Binder design against the flagellar protein FlgN

The target is the bacterial flagellar protein FlgN.

Target sequence: MNQITQESLEEFAAVIRDLSDTAARIAQVEEAKAAAASQRRHELLDGYIQDEQAQILKLRGLEQRRLTLADALGWKSLTFRQILEKAAPEQDHLLRPLFSDLEQNLKRLEHARKSSEKIINARLHEMNVIMARQQGRSYDNTGNLNTSAPVRTKFQNKYV

Starting binder: MEEEKEEIKELFALNLILALILGVAIDAILGEDDDIEDLFEEIRELLESVRSSSIPRDERIRRLLNRAYSIFEELEKEYEEEKE

Structure prediction before any mutation:
Amino acid sequence: MNQITQESLEEFAAVIRDLSDTAARIAQVEEAKAAAASQRRHELLDGYIQDEQAQILKLRGLEQRRLTLADALGWKSLTFRQILEKAAPEQDHLLRPLFSDLEQNLKRLEHARKSSEKIINARLHEMNVIMARQQGRSYDNTGNLNTSAPVRTKFQNKYV
Amino acid sequence: MEEEKEEIKELFALNLILALILGVAIDAILGEDDDIEDLFEEIRELLESVRSSSIPRDERIRRLLNRAYSIFEELEKEYEEEKE
């Protein structure tokens, strides 16, 4: 058991590799977006957004394929750890390093996307402060608006 | 000058939406579902905020926003199917 199961296992492993590569590429895009936003090179963001949307669709397509293959292999709804617990020794030897690489790149992506969120929210906050100054509102010399009970900001507190 | 700043804010909001979508995708792959519904709600609220504050004047930004919406809707559909 058999040529079909072996082909599914090999395709599953290939999908895991492709997921890992795609996650790493998206992490690079997120890092580039953060750099562009930090450097106020906002003209680059359109291209990064388009590239990232394409890569997210690829990631989702690969994930759907992964779930289909996992089901065919008898691993429906199992975590990576649970799959390794059920795997035959040769499957474990194949998949363990692949799952580890994917998890590492997903963690890299998670850190990159959270860092990008922080930088973008800081830029949005800076733009809101600049606009308040242009409206003639005063600052003291420490940069504080003269308010003691600030009204909640609509974006930054809600979305971060 | 104000129009330029509004477009930049819209691009930043789109980036936040994509970062949250990535969070859902990552958690789904890892099987860490605890926060996915909260992320869906954050994405939904951010998309609504962008659309209600102003309709993007730039056709390109409108297309990017519509595509992000489509990606989000597909993720929600996939998540609901996996629960059942």

Every structure and outcome described here comes from computation, and none has been measured.

1. The first variant puts Lys5Tyr, Ile8Ser and Phe12Ile into binder helix 1. Predicted binding is unchanged, so the starting design remains the incumbent. Ile12 gives up target Ala37, Leu45, Ile120 and Arg123, and Ser8 lets go of target Met127, while Tyr5 finds target Met131. The pose shifts, and the contacts do not explain why so much lost packing is tolerated.

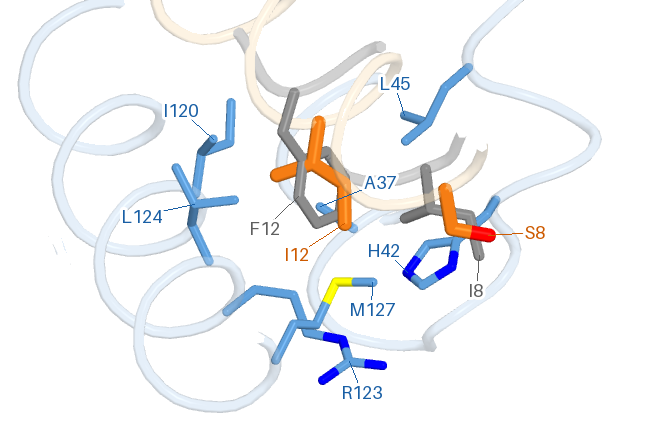
Phe12Ile and Ile8Ser, with old side chains in gray, new ones in orange, and target residues including His42, Leu124 and Met127 in blue. Dashes in these pictures mark polar contacts in a single prediction; some don't hold up in repeat predictions, and the text doesn't count them.

2. Arg60Gln and Leu75Trp, in binder helix 3, are disfavored by the calculation. Gln60 still touches target Asp46 but, being neutral, cannot keep the salt bridge. Trp75 holds the leucine's contact with target Arg60 and adds target Glu63. The missing charge pair is a plausible cause, though the swaps are not separated.

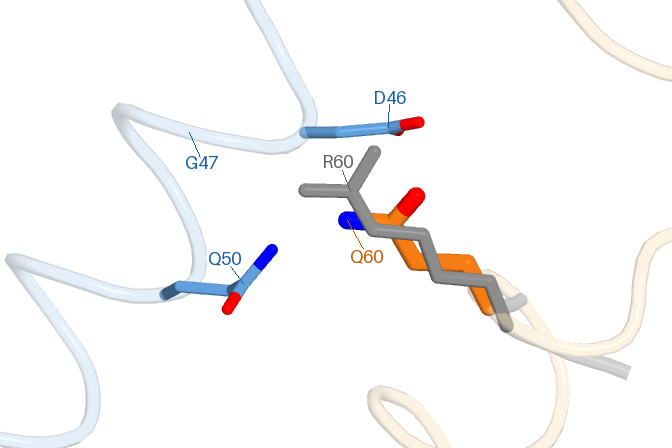
Arg60Gln beside target Asp46, Gly47 and Gln50.

3. With Lys5Arg in binder helix 1 and Arg60Ile in helix 3, predicted binding is reduced. Arg5 settles against target Ile130, which the lysine only grazes, while Ile60 hardly reaches target Asp46. The loss shared with variant 2 is the salt bridge, which suggests that this aspartate needs a positive partner.

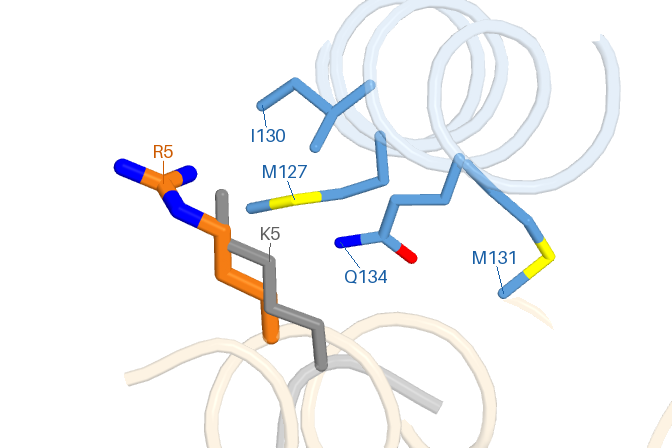
Lys5Arg near target Met127, Ile130, Met131 and Gln134.

4. Asn15Gln and Ile26Val in binder helix 1, with Leu64Ala in helix 3, are predicted to impair binding severely. Gln15 loses the hydrogen bond to target Lys33, and Val26 falls short of target Glu110. Ala64 abandons the leucine's packing against target Ile49 and Gln50 and its backbone hydrogen bond to target Gln53. The pose moves and the bridge to target Asp46 breaks, so several losses may contribute.

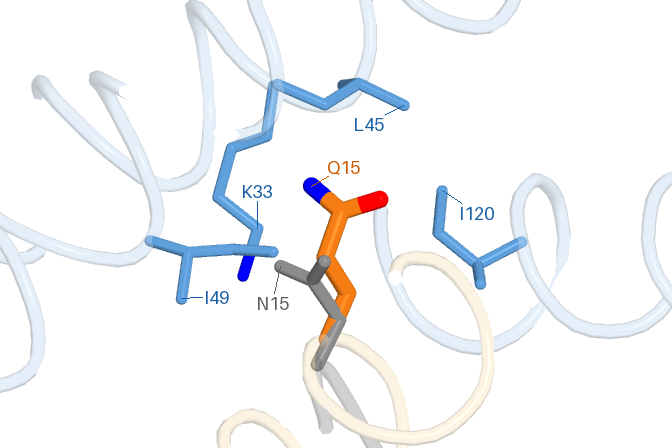
Asn15Gln among target Lys33, Leu45, Ile49 and Ile120.

5. Ile29Thr in binder helix 1 comes with Glu82Trp near the end of helix 3, and predicted binding is sharply reduced. The smaller, more polar Thr29 loses target Leu59, and nearby binder Ile26 comes off target Leu106. Position 82 goes from brushing target Leu67 to having no stable partner, so thinner hydrophobic packing around position 29 seems the likelier cause.

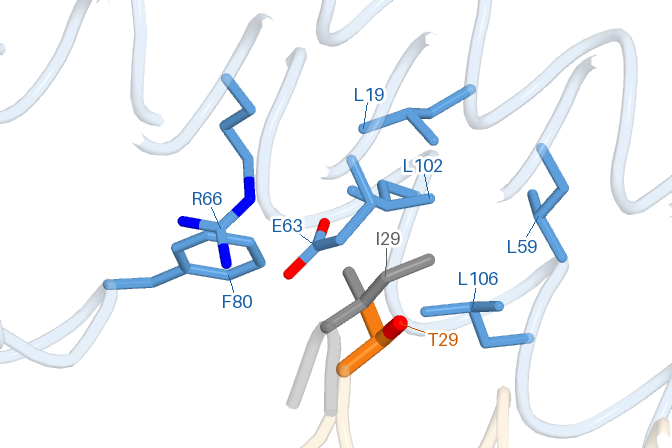
Ile29Thr with surrounding target residues, including Leu59, Glu63 and Leu106.

6. Glu45Pro and Ser49Glu, in binder helix 2, are strongly disfavored by the calculation. The salt bridge from Glu45 to target Lys158 disappears, and neither new residue engages the target. Proline also lacks the amide hydrogen that a helix uses, so it may disturb the binder's own fold.

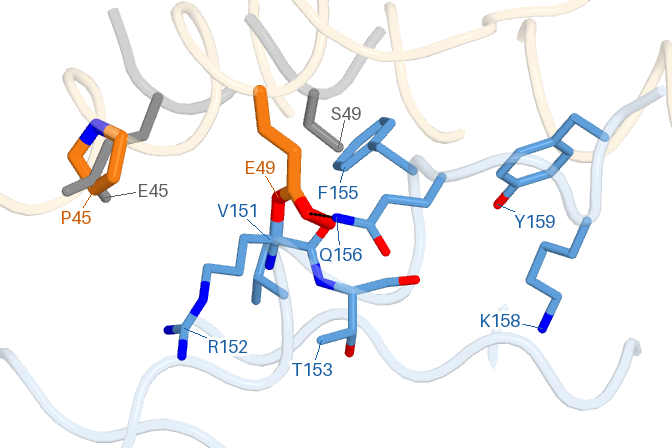
Ser49Glu and Glu45Pro near target Phe155, Lys158 and Tyr159.

7. With Ala25Leu in binder helix 1 and Glu78Asp in helix 3, predicted binding is improved. Alanine scarcely reaches target Leu59 and Arg60, whereas leucine rests against both. The shorter Asp78 keeps the salt bridge to target Arg60, though here it loses the hydrogen bond to target Gln64. Filling the space at position 25 is the probable benefit, and both swaps pass into the new incumbent.

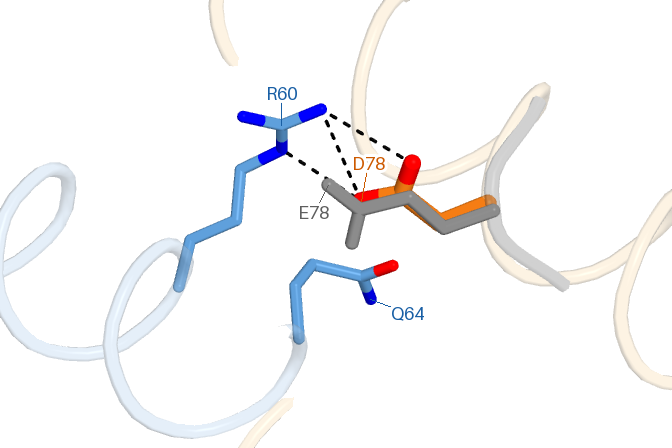
Glu78Asp beside target Arg60 and Gln64.

8. Leu14His in binder helix 1, with Leu64Met and Arg67Gln in helix 3, greatly reduces predicted binding. His14 and Gln67 each form a hydrogen bond with target Gln53, but Met64 retains only target Ile49. The pose shifts, and binder Lys9 loses target Leu124, Met127 and Asn128. The new polar contacts apparently cannot make up for these losses.

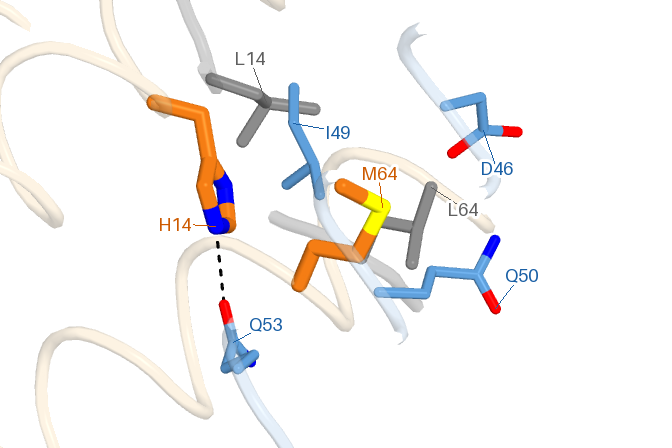
Leu64Met and Leu14His with target Asp46, Ile49, Gln50 and Gln53.

9. Ala19Ser in binder helix 1, with Leu64Arg and Arg67Lys in helix 3, leaves predicted binding unchanged, and the incumbent stays. Ser19 gains hydrogen bonds to target Arg113 and Glu117, and Lys67 adds target Leu57. Arg64 preserves the leucine's contacts, presumably through its aliphatic stem, and pairs with target Asp46. The added polar bonds may only repay the cost of displacing water.

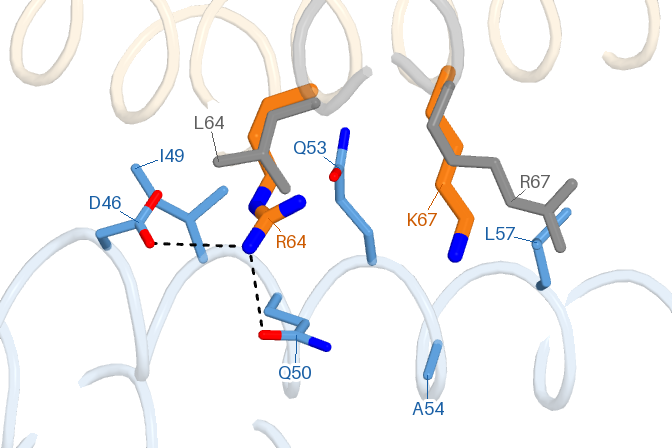
Leu64Arg and Arg67Lys near target Asp46, Ile49, Gln50, Gln53 and Leu57.

10. Lys9Gln and Leu22Val in binder helix 1, with Ile55Thr in helix 2, are neutral in the calculation and are not kept. Gln9 maintains the hydrogen bond to target Asn128 and the packing against target Leu124 and Met127. Val22 still meets target Ile26, Ile56 and Leu109, and position 55 stays off the interface. The essential contacts appear to survive.

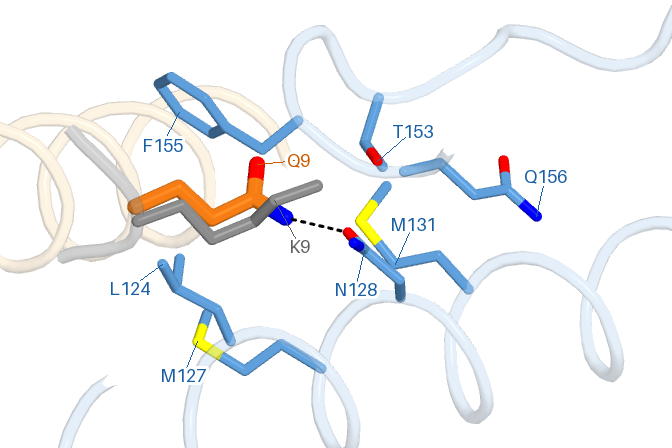
Lys9Gln among target Leu124, Met127, Asn128 and Phe155.

11. After Glu6Gln and Leu18Phe in binder helix 1, predicted binding is unchanged, as is the incumbent. Gln6 loosens its contact with target Met131. Phe18 keeps target Ile49, Gln53 and Ile56 but loses Glu52, while binder Leu14 and Ile21 lose packing. The ring seems to fit without offering any advantage.

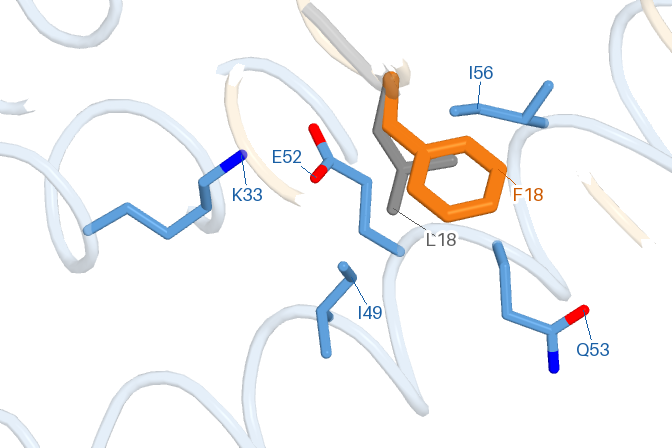
Leu18Phe with target Lys33, Ile49, Glu52, Gln53 and Ile56.

12. Lys5Tyr, Leu20Ile and Leu22Met, all in binder helix 1, are predicted to impair binding greatly. Locally there is little to explain it: Tyr5 gains packing, position 20 is already marginal, and Met22 keeps the leucine's hydrophobic partners. The damage may lie elsewhere, as binder Lys9 loses target Met127 and Asn128, and binder Asn15 loses target Ile49.

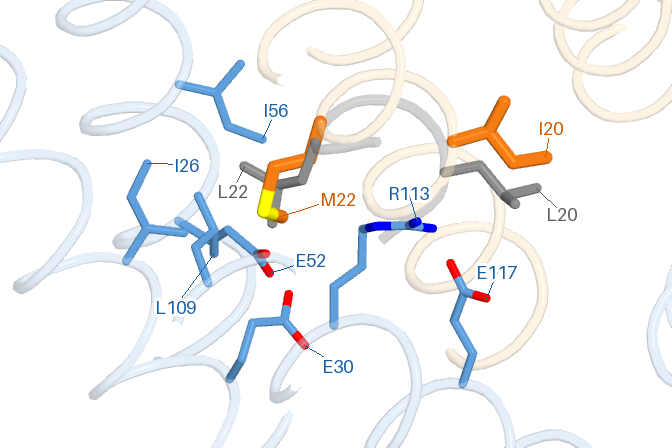
Leu22Met and Leu20Ile near target Ile26, Ile56, Leu109, Arg113 and Glu117.

13. Glu42Tyr in binder helix 2 and Leu64Val in helix 3 are heavily disfavored by the calculation. Tyr42 forfeits a salt bridge to target Arg152, Val64 holds none of the leucine's contacts, and the pose shifts. Either swap could be responsible, but the result echoes variant 4, where position 64 is also shortened.

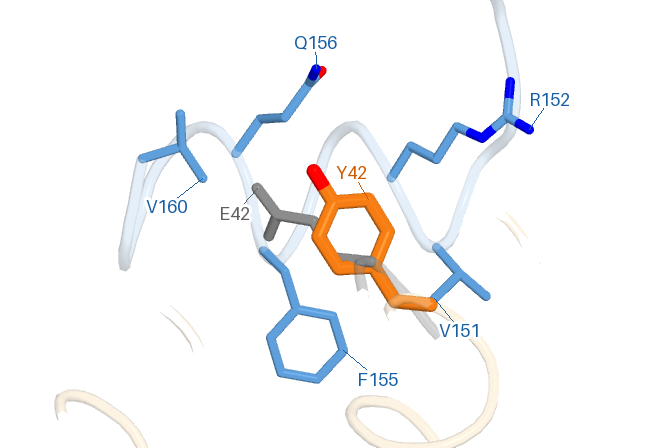
Glu42Tyr near target Arg152 and Phe155, with the old binder laid onto the new pose.

14. Phe12Leu and Ala28Leu in binder helix 1, with Glu74Leu in helix 3, are predicted to improve binding, and this variant becomes the incumbent. Leu12 keeps target Leu45, Ile120, Arg123 and Leu124 but releases His42 and Met127. Leu28 only skims target Glu63, and Leu74 gives up a salt bridge to target Arg60. These changes do not explain the gain, which may come from new packing of binder Lys5, Leu11 and Leu20 against target Met127, Leu45 and Glu117, respectively.

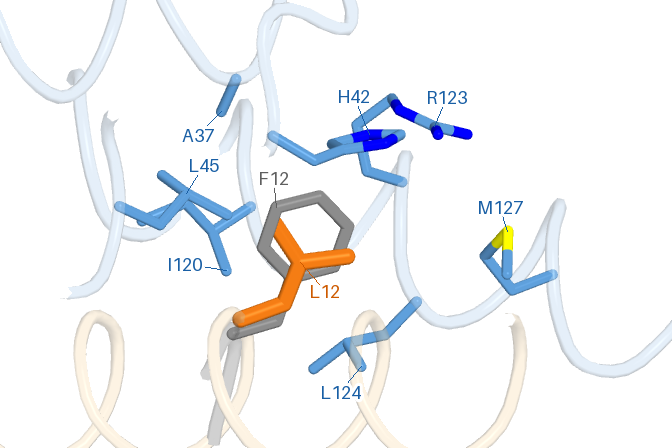
Phe12Leu among target His42, Leu45, Ile120, Arg123, Leu124 and Met127.

15. Ala19Ser in binder helix 1 and Leu64Arg in helix 3 return as a pair, and predicted binding is unchanged. Where alanine makes only glancing contact, Ser19 hydrogen-bonds to target Glu30 and Lys33. Arg64 again keeps the leucine's contacts and adds a bridge to target Asp46. As in variant 9, extra polar bonds bring no evident reward, and neither swap is retained.

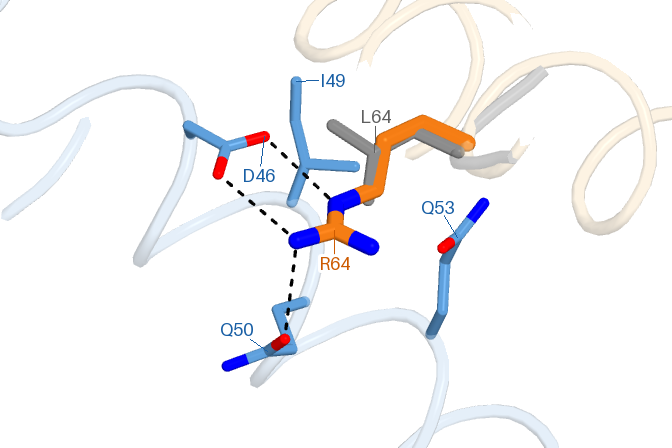
Leu64Arg beside target Asp46, Ile49, Gln50 and Gln53.

16. Glu2Phe, Glu42Lys and Arg60Lys, in binder helices 1, 2 and 3, make no real difference to predicted binding, so the incumbent holds. Phe2 reaches target Met131, and Lys42 removes a negative charge near target Glu117. Lys60 preserves the salt bridge to target Asp46, which, set against variants 2 and 3, suggests that charge is what counts here.

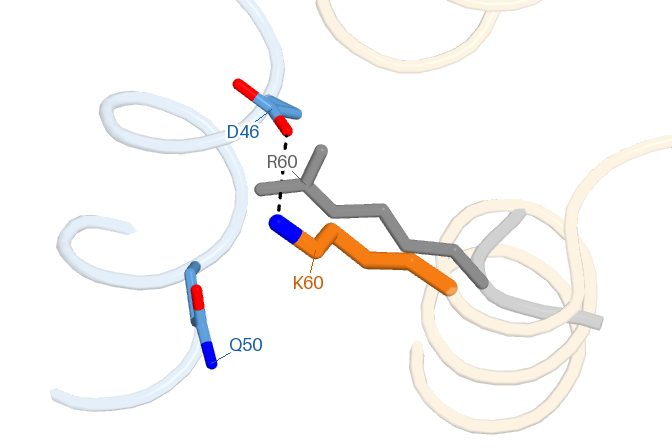
Arg60Lys beside target Asp46 and Gln50.

17. With Asn15Ala and Ala19Ser in binder helix 1, predicted binding is unchanged, and neither swap is carried forward. Ala15 loses a hydrogen bond to the backbone of target Leu45 but still lies against target Lys33 and Ile49. Ser19 again bonds to target Glu30 and Lys33. The asparagine's amide looks dispensable, unless the serine is compensating.

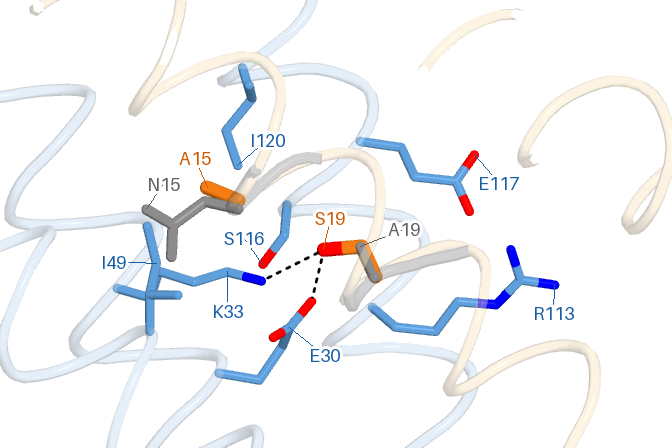
Asn15Ala and Ala19Ser near target Glu30, Lys33, Ile49 and Arg113.

18. Leu16Pro, Leu39Phe and Ile71Pro, in binder helices 1, 2 and 3, drastically reduce predicted binding. Pro16 loses target Glu117 and Asn121, Pro71 loses target Gln53, Ile56 and Leu57, and Phe39 finds no lasting partner. The binder adopts a different pose, plausibly because the prolines distort both of its main contact helices.

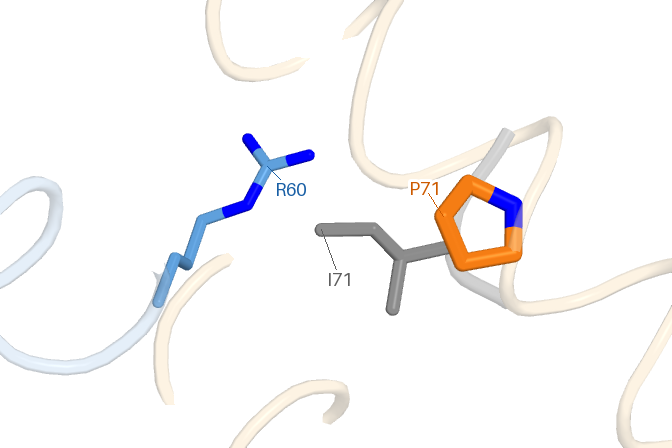
Ile71Pro with target Arg60, the old binder laid onto the new pose.

The best design overall is variant 14, which carries Phe12Leu, Ala25Leu, Ala28Leu, Glu74Leu and Glu78Asp. Its predicted binding is greatly improved over the start, and its interface is modelled with confidence.

Final binder: MEEEKEEIKELLALNLILALILGVLIDLILGEDDDIEDLFEEIRELLESVRSSSIPRDERIRRLLNRAYSIFELLEKDYEEEKE

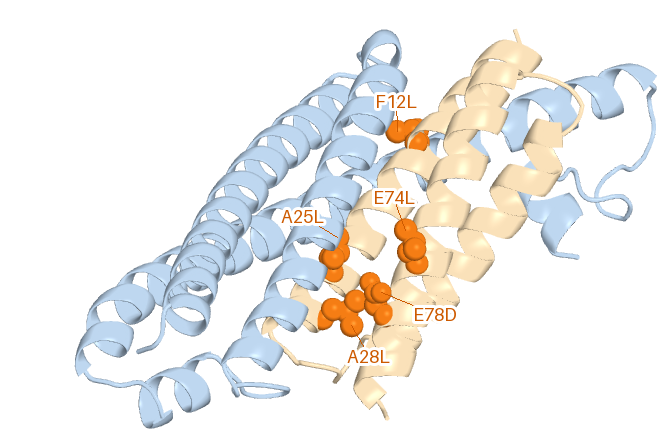
The whole final complex, with the target in pale blue, the binder in pale orange, and side chains that differ from the start as orange spheres.

Against FlgN, the predictions favor a long, mostly aliphatic face on binder helix 1. Leu11 and Leu12 together cover target Leu45, Ile49, Ile120 and Leu124, while binder Leu18, Ile21, Leu22 and Leu25 gather around target Ile56. Binder Ile26, Ile29 and Leu30 continue the stripe to target Leu106. Leucine appears preferable to alanine at binder position 25, and isoleucine to threonine at 29. Position 9 seems to need a long polar side chain, lysine or glutamine, that bonds to target Asn128.

On binder helix 3, the calculation favors a positive residue at 60 facing target Asp46, and accepts either acid at 78 facing target Arg60. Binder position 64 does best with leucine or arginine, which span target Ile49 and Gln50, whereas alanine, valine and methionine all occur in strongly disfavored variants. Because the swaps always come in groups, these assignments remain inferences. The predictions give little reward for extra hydrogen bonds, and they argue against prolines within the helices, thinning the packing near target Leu59 and Leu106, and leaving target Asp46 without a positive partner.